# Reshaping a nanobody against a nuclear transport factor 2 family protein

Our target is a nuclear transport factor 2 family protein from Flavobacteriaceae, possibly a single domain of it. The site we are looking at is mostly helical, with loops alongside. Every structure and binding effect here comes from a model, so none is an experimental finding.

Here is the target: MKKITFLLFIFCATHVFSQNMETLKKEAMRDAQAACNATLKEDFKTLLTFTHPNILKAAGGAEIMEEYLKSTFNQMKADGFAYEVAETKAVSDVVKEQNEYRCYVENYNVMRMKDKRITSTSYMLGMYDEKAKKWTFVEAKEMKSSGSIIAYFPDFKTSLEIPENTMKMEDIKE

And here is our starting nanobody: EVQLVESGGGVVQPGGSLRLSCVASRIISPISPIAWYRQTPGNQRDWLATISGSGRTSYADSVKGRFTVSRDNAKNTVYLQMNSLRPEDTALYYCRDVFGEYWGQGTLVTVSS

Here is the predicted structure of the unmutated complex.
Amino acid sequence: MKKITFLLFIFCATHVFSQNMETLKKEAMRDAQAACNATLKEDFKTLLTFTHPNILKAAGGAEIMEEYLKSTFNQMKADGFAYEVAETKAVSDVVKEQNEYRCYVENYNVMRMKDKRITSTSYMLGMYDEKAKKWTFVEAKEMKSSGSIIAYFPDFKTSLEIPENTMKMEDIKE
Amino acid sequence: EVQLVESGGGVVQPGGSLRLSCVASRIISPISPIAWYRQTPGNQRDWLATISGSGRTSYADSVKGRFTVSRDNAKNTVYLQMNSLRPEDTALYYCRDVFGEYWGQGTLVTVSS
């Protein structure tokens, strides 16, 4: 149960709890931007250090995942794809749910596909990995009941109200 | 949108073998990792094995040495060879594109004397 506790006589406990959450929030910004940077650089080994262990396990490990990412990007680039911008714009407040620190992050993306430019705002669910002392991220749309990744998170429930992704596609004359 | 259909389940004695098939309704992308999972009543699905597009394999400790995953892209089929079966291997078995959208109906394996 999450409670916003601004009770007068619990100031010290509330203050320490708030500082811990603010530190986690700053780390979520850092880690989300590092994942964006790794994506732009096609540094999939680094990107996979920000991938939730449940996803890595379900896929059969980081080596299989790295092969998949490399092959996917190479195929997309052969079809005229280029990832131009990946930037973390915002992080939600951190909550603790099901014994896990969580937030969502807002990413701004610009991609090119042949003669079209795609600008998007996408949302990632952040889940803090206590063992690794760093955040991991999943596309938030994949954690909805119809999403492909929710199957790897049994009994997952969240109070986070994560916005829907948006996308704009424009023709390019170059 | 590839739909994978599991088959080959049945009843076997402890120590027996079965080969499960996972047949795609359309051509499986040659880069897609395909995985096998199993589920017992009242429990969550457990990962068993994955095969990558290039044929790399990975196995859960509980099945390593007994189960072998293989892939035949020409037939749009992935196989799970199960040897040295135990009563605790009794479950509904699923195959799936790791990043696919849907689960199939599964194929039932019962290991019982």
């Amino acid at each position: 149960m999450k409670k916003i506790t601004f009770l007068l006589f619990i100031f010290c406990a509330t203050h320490v709890f708030s500082q811990n959450m603010e530190t986690l929030k700053k780390e979520a910004m850092r880690d989300a931007q590092a994942a964006c940077n790794a994506t732009l650089k096609e540094d999939f080994k680094t990107l996979l250090t920000f991938t939730h262990p449940n996803i890595l396990k379900a896929a059969g490990g980081a080596e299989i995942m790295e092969e998949y990412l490399k092959s996917t990007f190479n195929q997309m680039k052969a079809d005229g794809f280029a990832y131009e911008v990946a930037e973390t714009k915002a992080v939600s407040d951190v909550v603790k749910e099901q014994n896990e620190y969580r937030c969502y992050v807002e990413n701004y993306n610009v991609m090119r596909m042949k003669d079209k430019r795609i600008t998007s705002t996408s949302y990632m669910l952040g889940m803090y990995d206590e063992k690794a002392k760093k955040w991991t991220f999943v596309e938030a749309k994949e954690m909805k009941s119809s999403g492909s990744i929710i199957a790897y998170f049994p009994d997952f429930k969240t109070s986070l109200e994560i916005p829907e992704n948006t996308m704009k596609m424009e023709d390019i004359k170059e | 949108e590839v739909q994978l259909v599991e088959s080959g389940g049945g009843v076997v004695q402890p120590g027996g073998s079965l080969r499960l098939s996972c047949v795609a309704s359309r051509i499986i992308s040659p880069i897609s990792p395909i995985a096998w999972y199993r589920q017992t009543p009242g429990n969550q699905r457990d990962w068993l094995a994955t095969i990558s597009g290039s044929g790399r394999t990975s196995y859960a400790d509980s099945v390593k040495g007994r189960f072998t995953v293989s892939r035949d892209n020409a037939k749009n089929t992935v196989y799970l060879q199960m040897n040295s079966l135990r009563p605790e291997d009794t479950a509904l078995y699923y195959c799936r594109d790791v990043f696919g959208e849907y689960w199939g109906q599964g194929t039932l394996v019962t290991v019982s004397s």

Numbering is sequential along each chain. Every swap is in the nanobody, and each round builds on the running best and is compared with it.

## CDR1 and the helix around target Tyr68

We begin with I31N, in CDR1, where Ile31 rests against the target's Ser71 and Thr72. It would seem, from the prediction, that this leaves affinity about where it was. Asn31 keeps only Ser71, which suggests that this polar patch does not need a greasy partner. We keep the starting design.

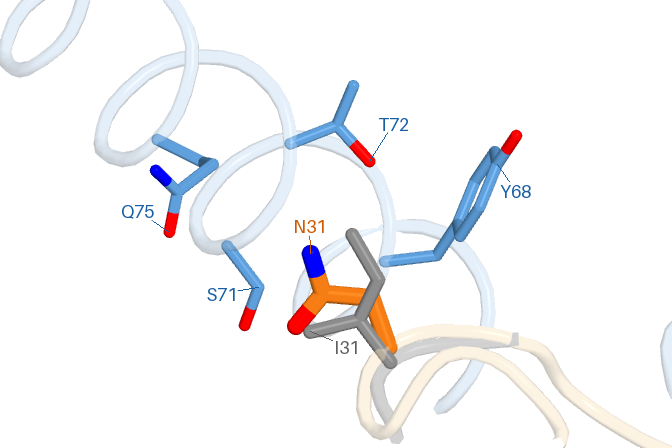
I31N beside target Tyr68, Ser71, Thr72 and Gln75, with the old side chain gray, the new one orange and the target's residues blue. Dashes in these pictures mark polar contacts in a single prediction; only those that persist from model to model count as bonds in the text.

Next comes I31N+S32I, which also replaces Ser32, a residue that just grazes target Tyr68. The model classes this mutant as roughly affinity-neutral. Asn31 now meets Tyr68 and Ser71 and hydrogen-bonds to Thr72, while Ile32 stays peripheral. Elsewhere, the nanobody's Glu101 comes near the like-charged target Glu142, perhaps offsetting any gain. Neither swap stays.

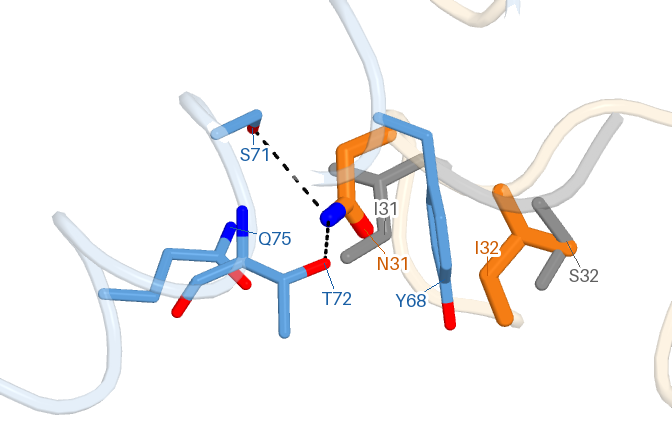
I31N+S32I with target Tyr68, Ser71, Thr72 and Gln75.

Now take P33N+F99L. Pro33, in CDR1, leans on target Tyr68, and Phe99, in CDR3, nestles against target Met65, Tyr68 and Ile149. When we evaluate the pair, predicted binding suffers badly, and the model cannot place the nanobody reliably. Both swaps plausibly weaken hydrophobic contact around Tyr68, but this round cannot apportion the blame. We drop both.

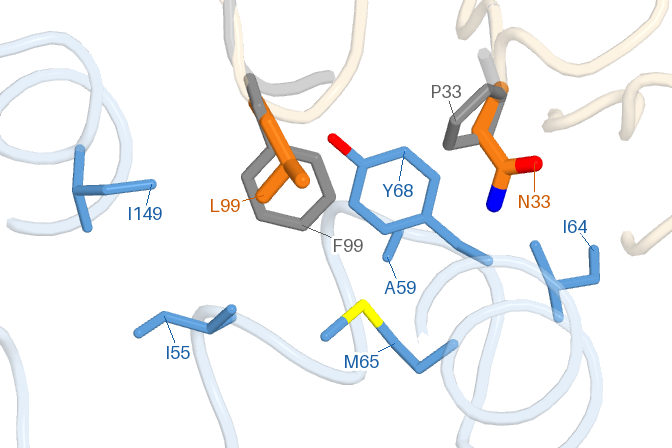
P33N+F99L laid onto the earlier pose, with target Ile55, Ala59, Ile64, Met65, Tyr68 and Ile149.

## The CDR2 and CDR3 contacts

With R56D we turn to CDR2. Arg56 lies against the target's Glu63 and Ile64 and forms salt bridges with Glu63 and Glu67. Here is the call: predicted binding is sharply down. No dependable pose emerges, probably because a negative charge now faces an acidic patch. Arginine stays.

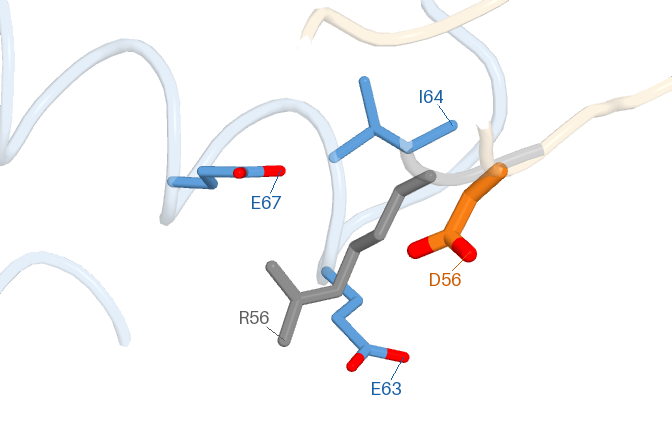
R56D with target Glu63, Ile64 and Glu67.

G100R replaces a CDR3 glycine that only brushes target Ser148. This would seem to leave predicted affinity lower. Arg100 gains no real contact, while the nanobody's Trp47 loses target Ala58, Thr50 loses its hydrogen bond to target Ala59, and Phe99 loses target Ile149. The loop may need glycine's flexibility to seat properly, and we keep it.

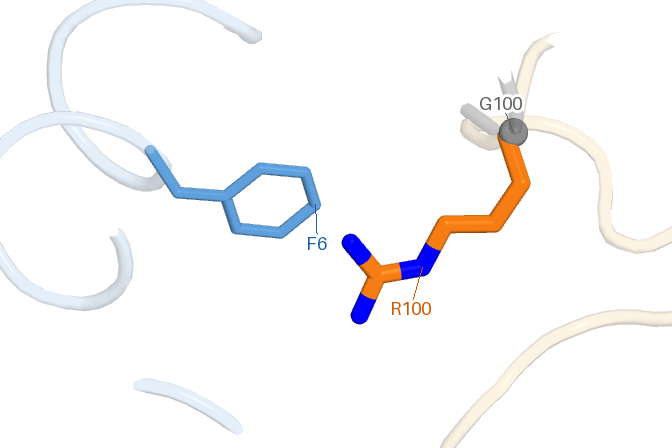
G100R with target Phe6.

In T57F+F99M, we change Thr57 of CDR2, at the fringe of target Ile64, along with Phe99 in its hydrophobic niche. The predicted classification is strongly affinity-reducing. Phe57 remains marginal, and Met99 holds Tyr68 but lets go of Met65 and Ile149. Losing the broad ring is a likely cause, though Phe57 may contribute. We discard the pair.

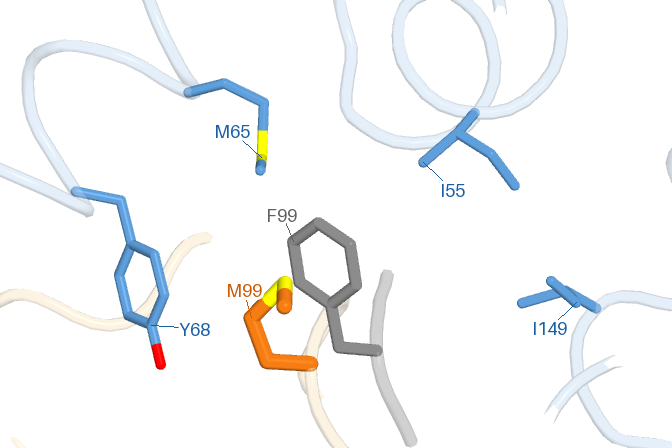
F99M with target Ile55, Met65, Tyr68 and Ile149.

T50S trims a methyl group from CDR2's Thr50, which touches target Ala59 and Ile64 and hydrogen-bonds to the Ala59 backbone. On evaluation, it neither clearly helps nor hurts predicted binding. Serine gives up the packing but keeps the hydrogen bond, so the hydroxyl seems to matter more than the methyl. The running best is unchanged.

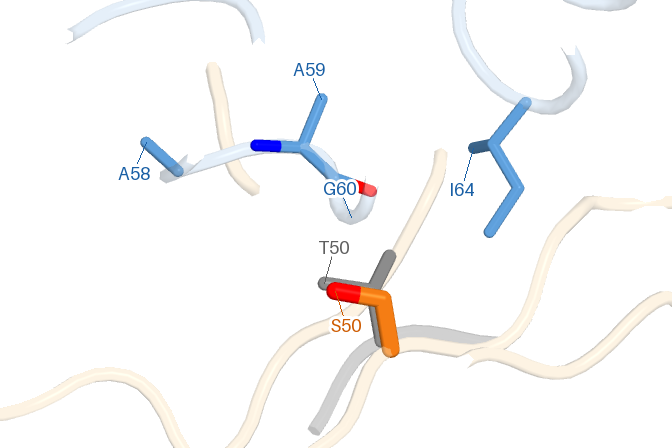
T50S with target Ala58, Ala59, Gly60 and Ile64.

R56Y+S58Y replaces the salt-bridging Arg56 and nearby Ser58, which sits against target Gly60 and hydrogen-bonds to its backbone. The model's call is that binding is far down, with no trustworthy pose. Losing the positive charge could explain that, as could crowding at Gly60. Neither tyrosine goes forward.

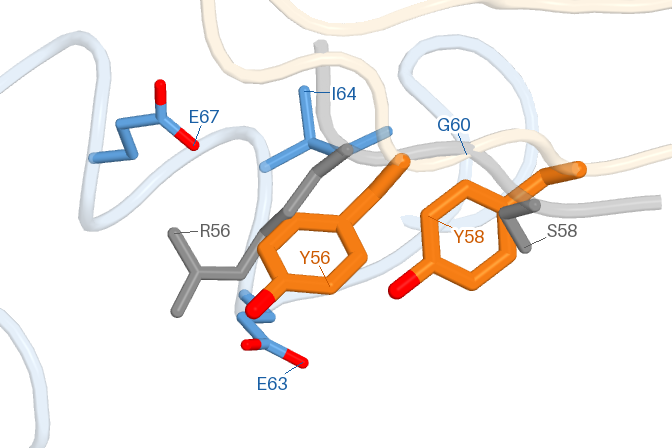
R56Y+S58Y with target Gly60, Glu63, Ile64 and Glu67.

What about R56W, an indole in place of the arginine that pairs with target Glu63 and Glu67? The prediction would seem to put affinity lower. Trp56 settles on target Gly60, and the pose shifts. Framework Tyr37 picks up target Ala151, and Gln44 hydrogen-bonds to the backbone of target Ile150 and Phe153, but Ile31 and Pro33 lose their hold on the helix. The arginine's charge apparently helps orient the nanobody, and it stays.

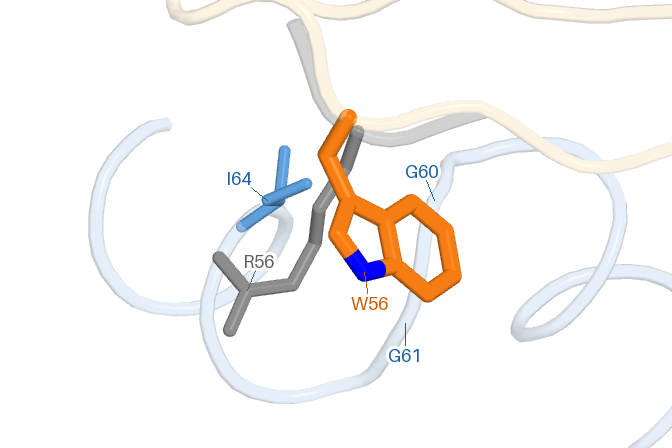
R56W with the old binder laid onto the new pose, showing target Gly60, Gly61 and Ile64.

Now consider S54G+E101Y. Ser54, in CDR2, hydrogen-bonds to target Glu67 through both backbone and side chain, while Glu101, in CDR3, scarcely reaches target Ser148. The model classes this mutant as affinity-enhancing. Gly54 keeps the backbone bond. Tyr101 hydrogen-bonds to target Glu142 and lies against it, Gly147 and Ser148. A neutral hydrogen-bond donor should suit that spot better than an acid, although this round cannot separate the swaps. The pair becomes our running best.

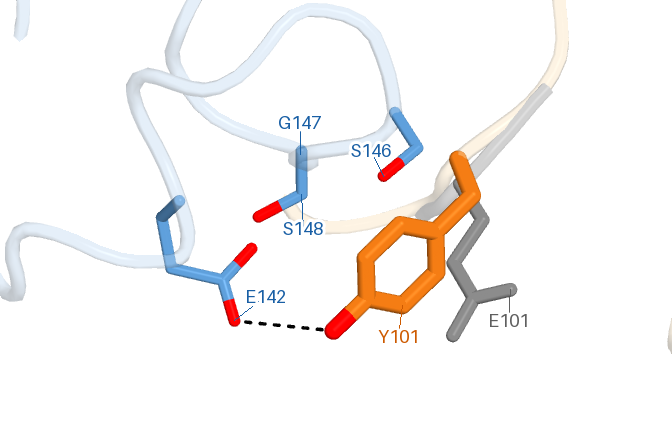
E101Y with target Glu142, Ser146, Gly147 and Ser148.

## The surface around target Tyr68, and the neighboring loop

On that background we try F99L alone, replacing the ring that spans target Met65, Tyr68 and Ile149. Evaluated this way, the swap hurts predicted binding. Leu99 reaches only Tyr68, just as methionine did. Being hydrophobic is apparently not enough here without the breadth of a ring. We keep Phe99.

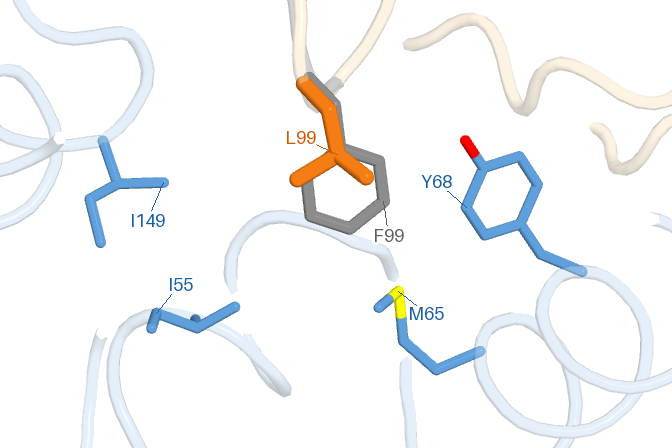
F99L with target Ile55, Met65, Tyr68 and Ile149.

P33D+G54R puts charges at Pro33, which rests on target Tyr68, and Gly54, whose backbone bonds to target Glu67. Our computed call is a steep fall in binding, and the model finds no convincing placement. Aspartate may be costly to bury against Tyr68, or arginine may disturb the CDR2 loop. We cannot tell which, and take neither.

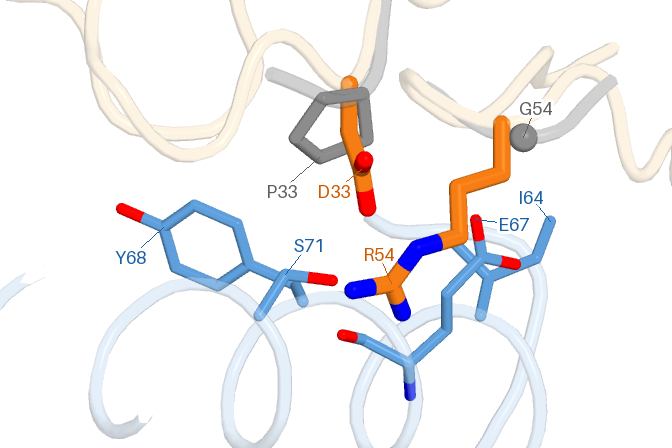
P33D+G54R laid onto the earlier pose, with target Ile64, Glu67, Tyr68 and Ser71.

Then we have I31Q+F99L, changing the isoleucine on target Ser71 and Thr72 together with the phenylalanine in the hydrophobic niche. It would seem that predicted affinity ends up lower. Gln31 trades Thr72 for Tyr68, and Leu99 again loses Met65 and Ile149. F99L alone could account for this, with no sign that glutamine rescues it. The running best stands.

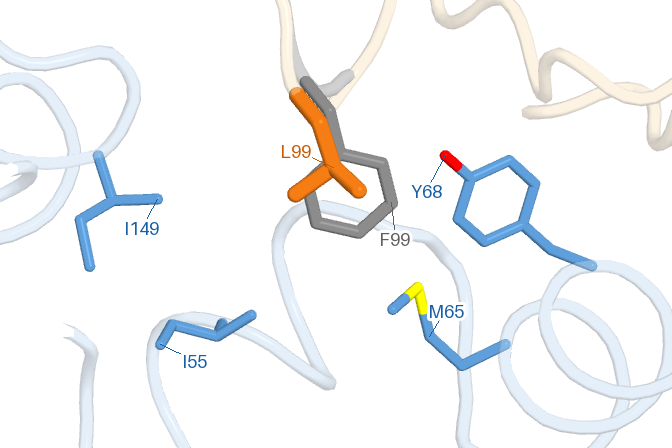
F99L with target Ile55, Met65, Tyr68 and Ile149.

With P33L we change just the proline that leans on target Tyr68. The predicted classification is affinity-enhancing. Leu33 touches target Ile64 as well as Tyr68, and Phe99 now also reaches target Ile55. Fuller hydrophobic packing seems to outweigh the loss of Gly54's backbone bond and of Arg56's contact with target Glu63. This is our new running best.

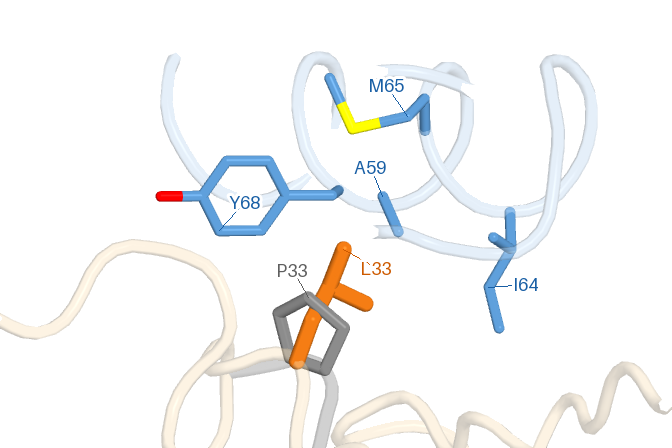
P33L with target Ala59, Ile64, Met65 and Tyr68.

Y101E restores the original glutamate in place of the tyrosine that engages target Glu142, Gly147 and Ser148. Evaluated in the model, it hurts binding. Glu101 merely skims target Ser146 and Ser148, and the hydrogen bond to Glu142 is gone. This isolates position 101 and supports the idea that tyrosine helped in the earlier pair. We keep it.

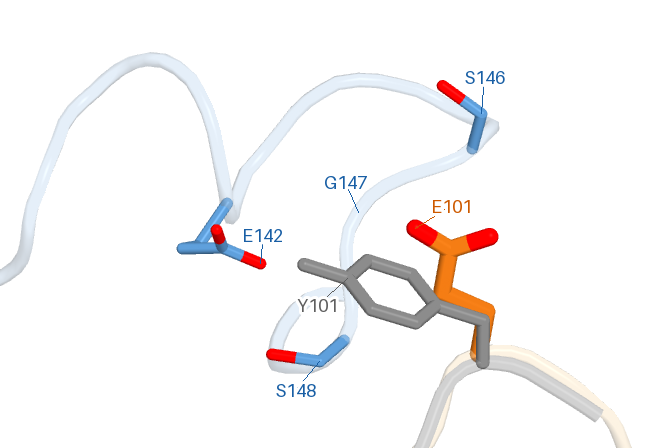
Y101E with target Glu142, Ser146, Gly147 and Ser148.

## What this target wants

The best design overall carries P33L+S54G+E101Y. It is predicted to bind better than the start, and its interface is modelled with confidence.

Here is its sequence: EVQLVESGGGVVQPGGSLRLSCVASRIISPISLIAWYRQTPGNQRDWLATISGGGRTSYADSVKGRFTVSRDNAKNTVYLQMNSLRPEDTALYYCRDVFGYYWGQGTLVTVSS

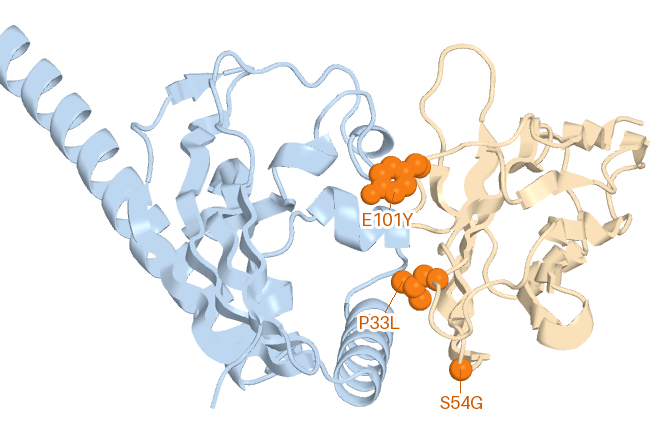
The whole final complex, with the target pale blue, the binder pale orange and the side chains that differ from the start as orange spheres.

The predictions favor a well-filled hydrophobic center, with the nanobody's Leu33 on target Ile64 and Tyr68, and its Phe99 across target Ile55, Met65, Tyr68 and Ile149. Around that, they favor a positive Arg56 facing target Glu67, a tyrosine at 101 bonding to target Glu142, and glycine at 100. Nanobody position 50 accepts either small hydroxyl side chain, position 31 tolerates asparagine, and Gly54 has no demonstrated benefit of its own.

The nanobody's Tyr37, Gln44, Trp47, Ser52, Val98 and Trp103 also support the modelled interface, but are never varied.

The predictions argue against removing the positive charge at 56, replacing the ring at 99 with leucine or methionine, and putting arginine at 100 or glutamate at 101. Polar residues at 33 and a bulky one at 58 look risky too, though we only see those alongside other swaps.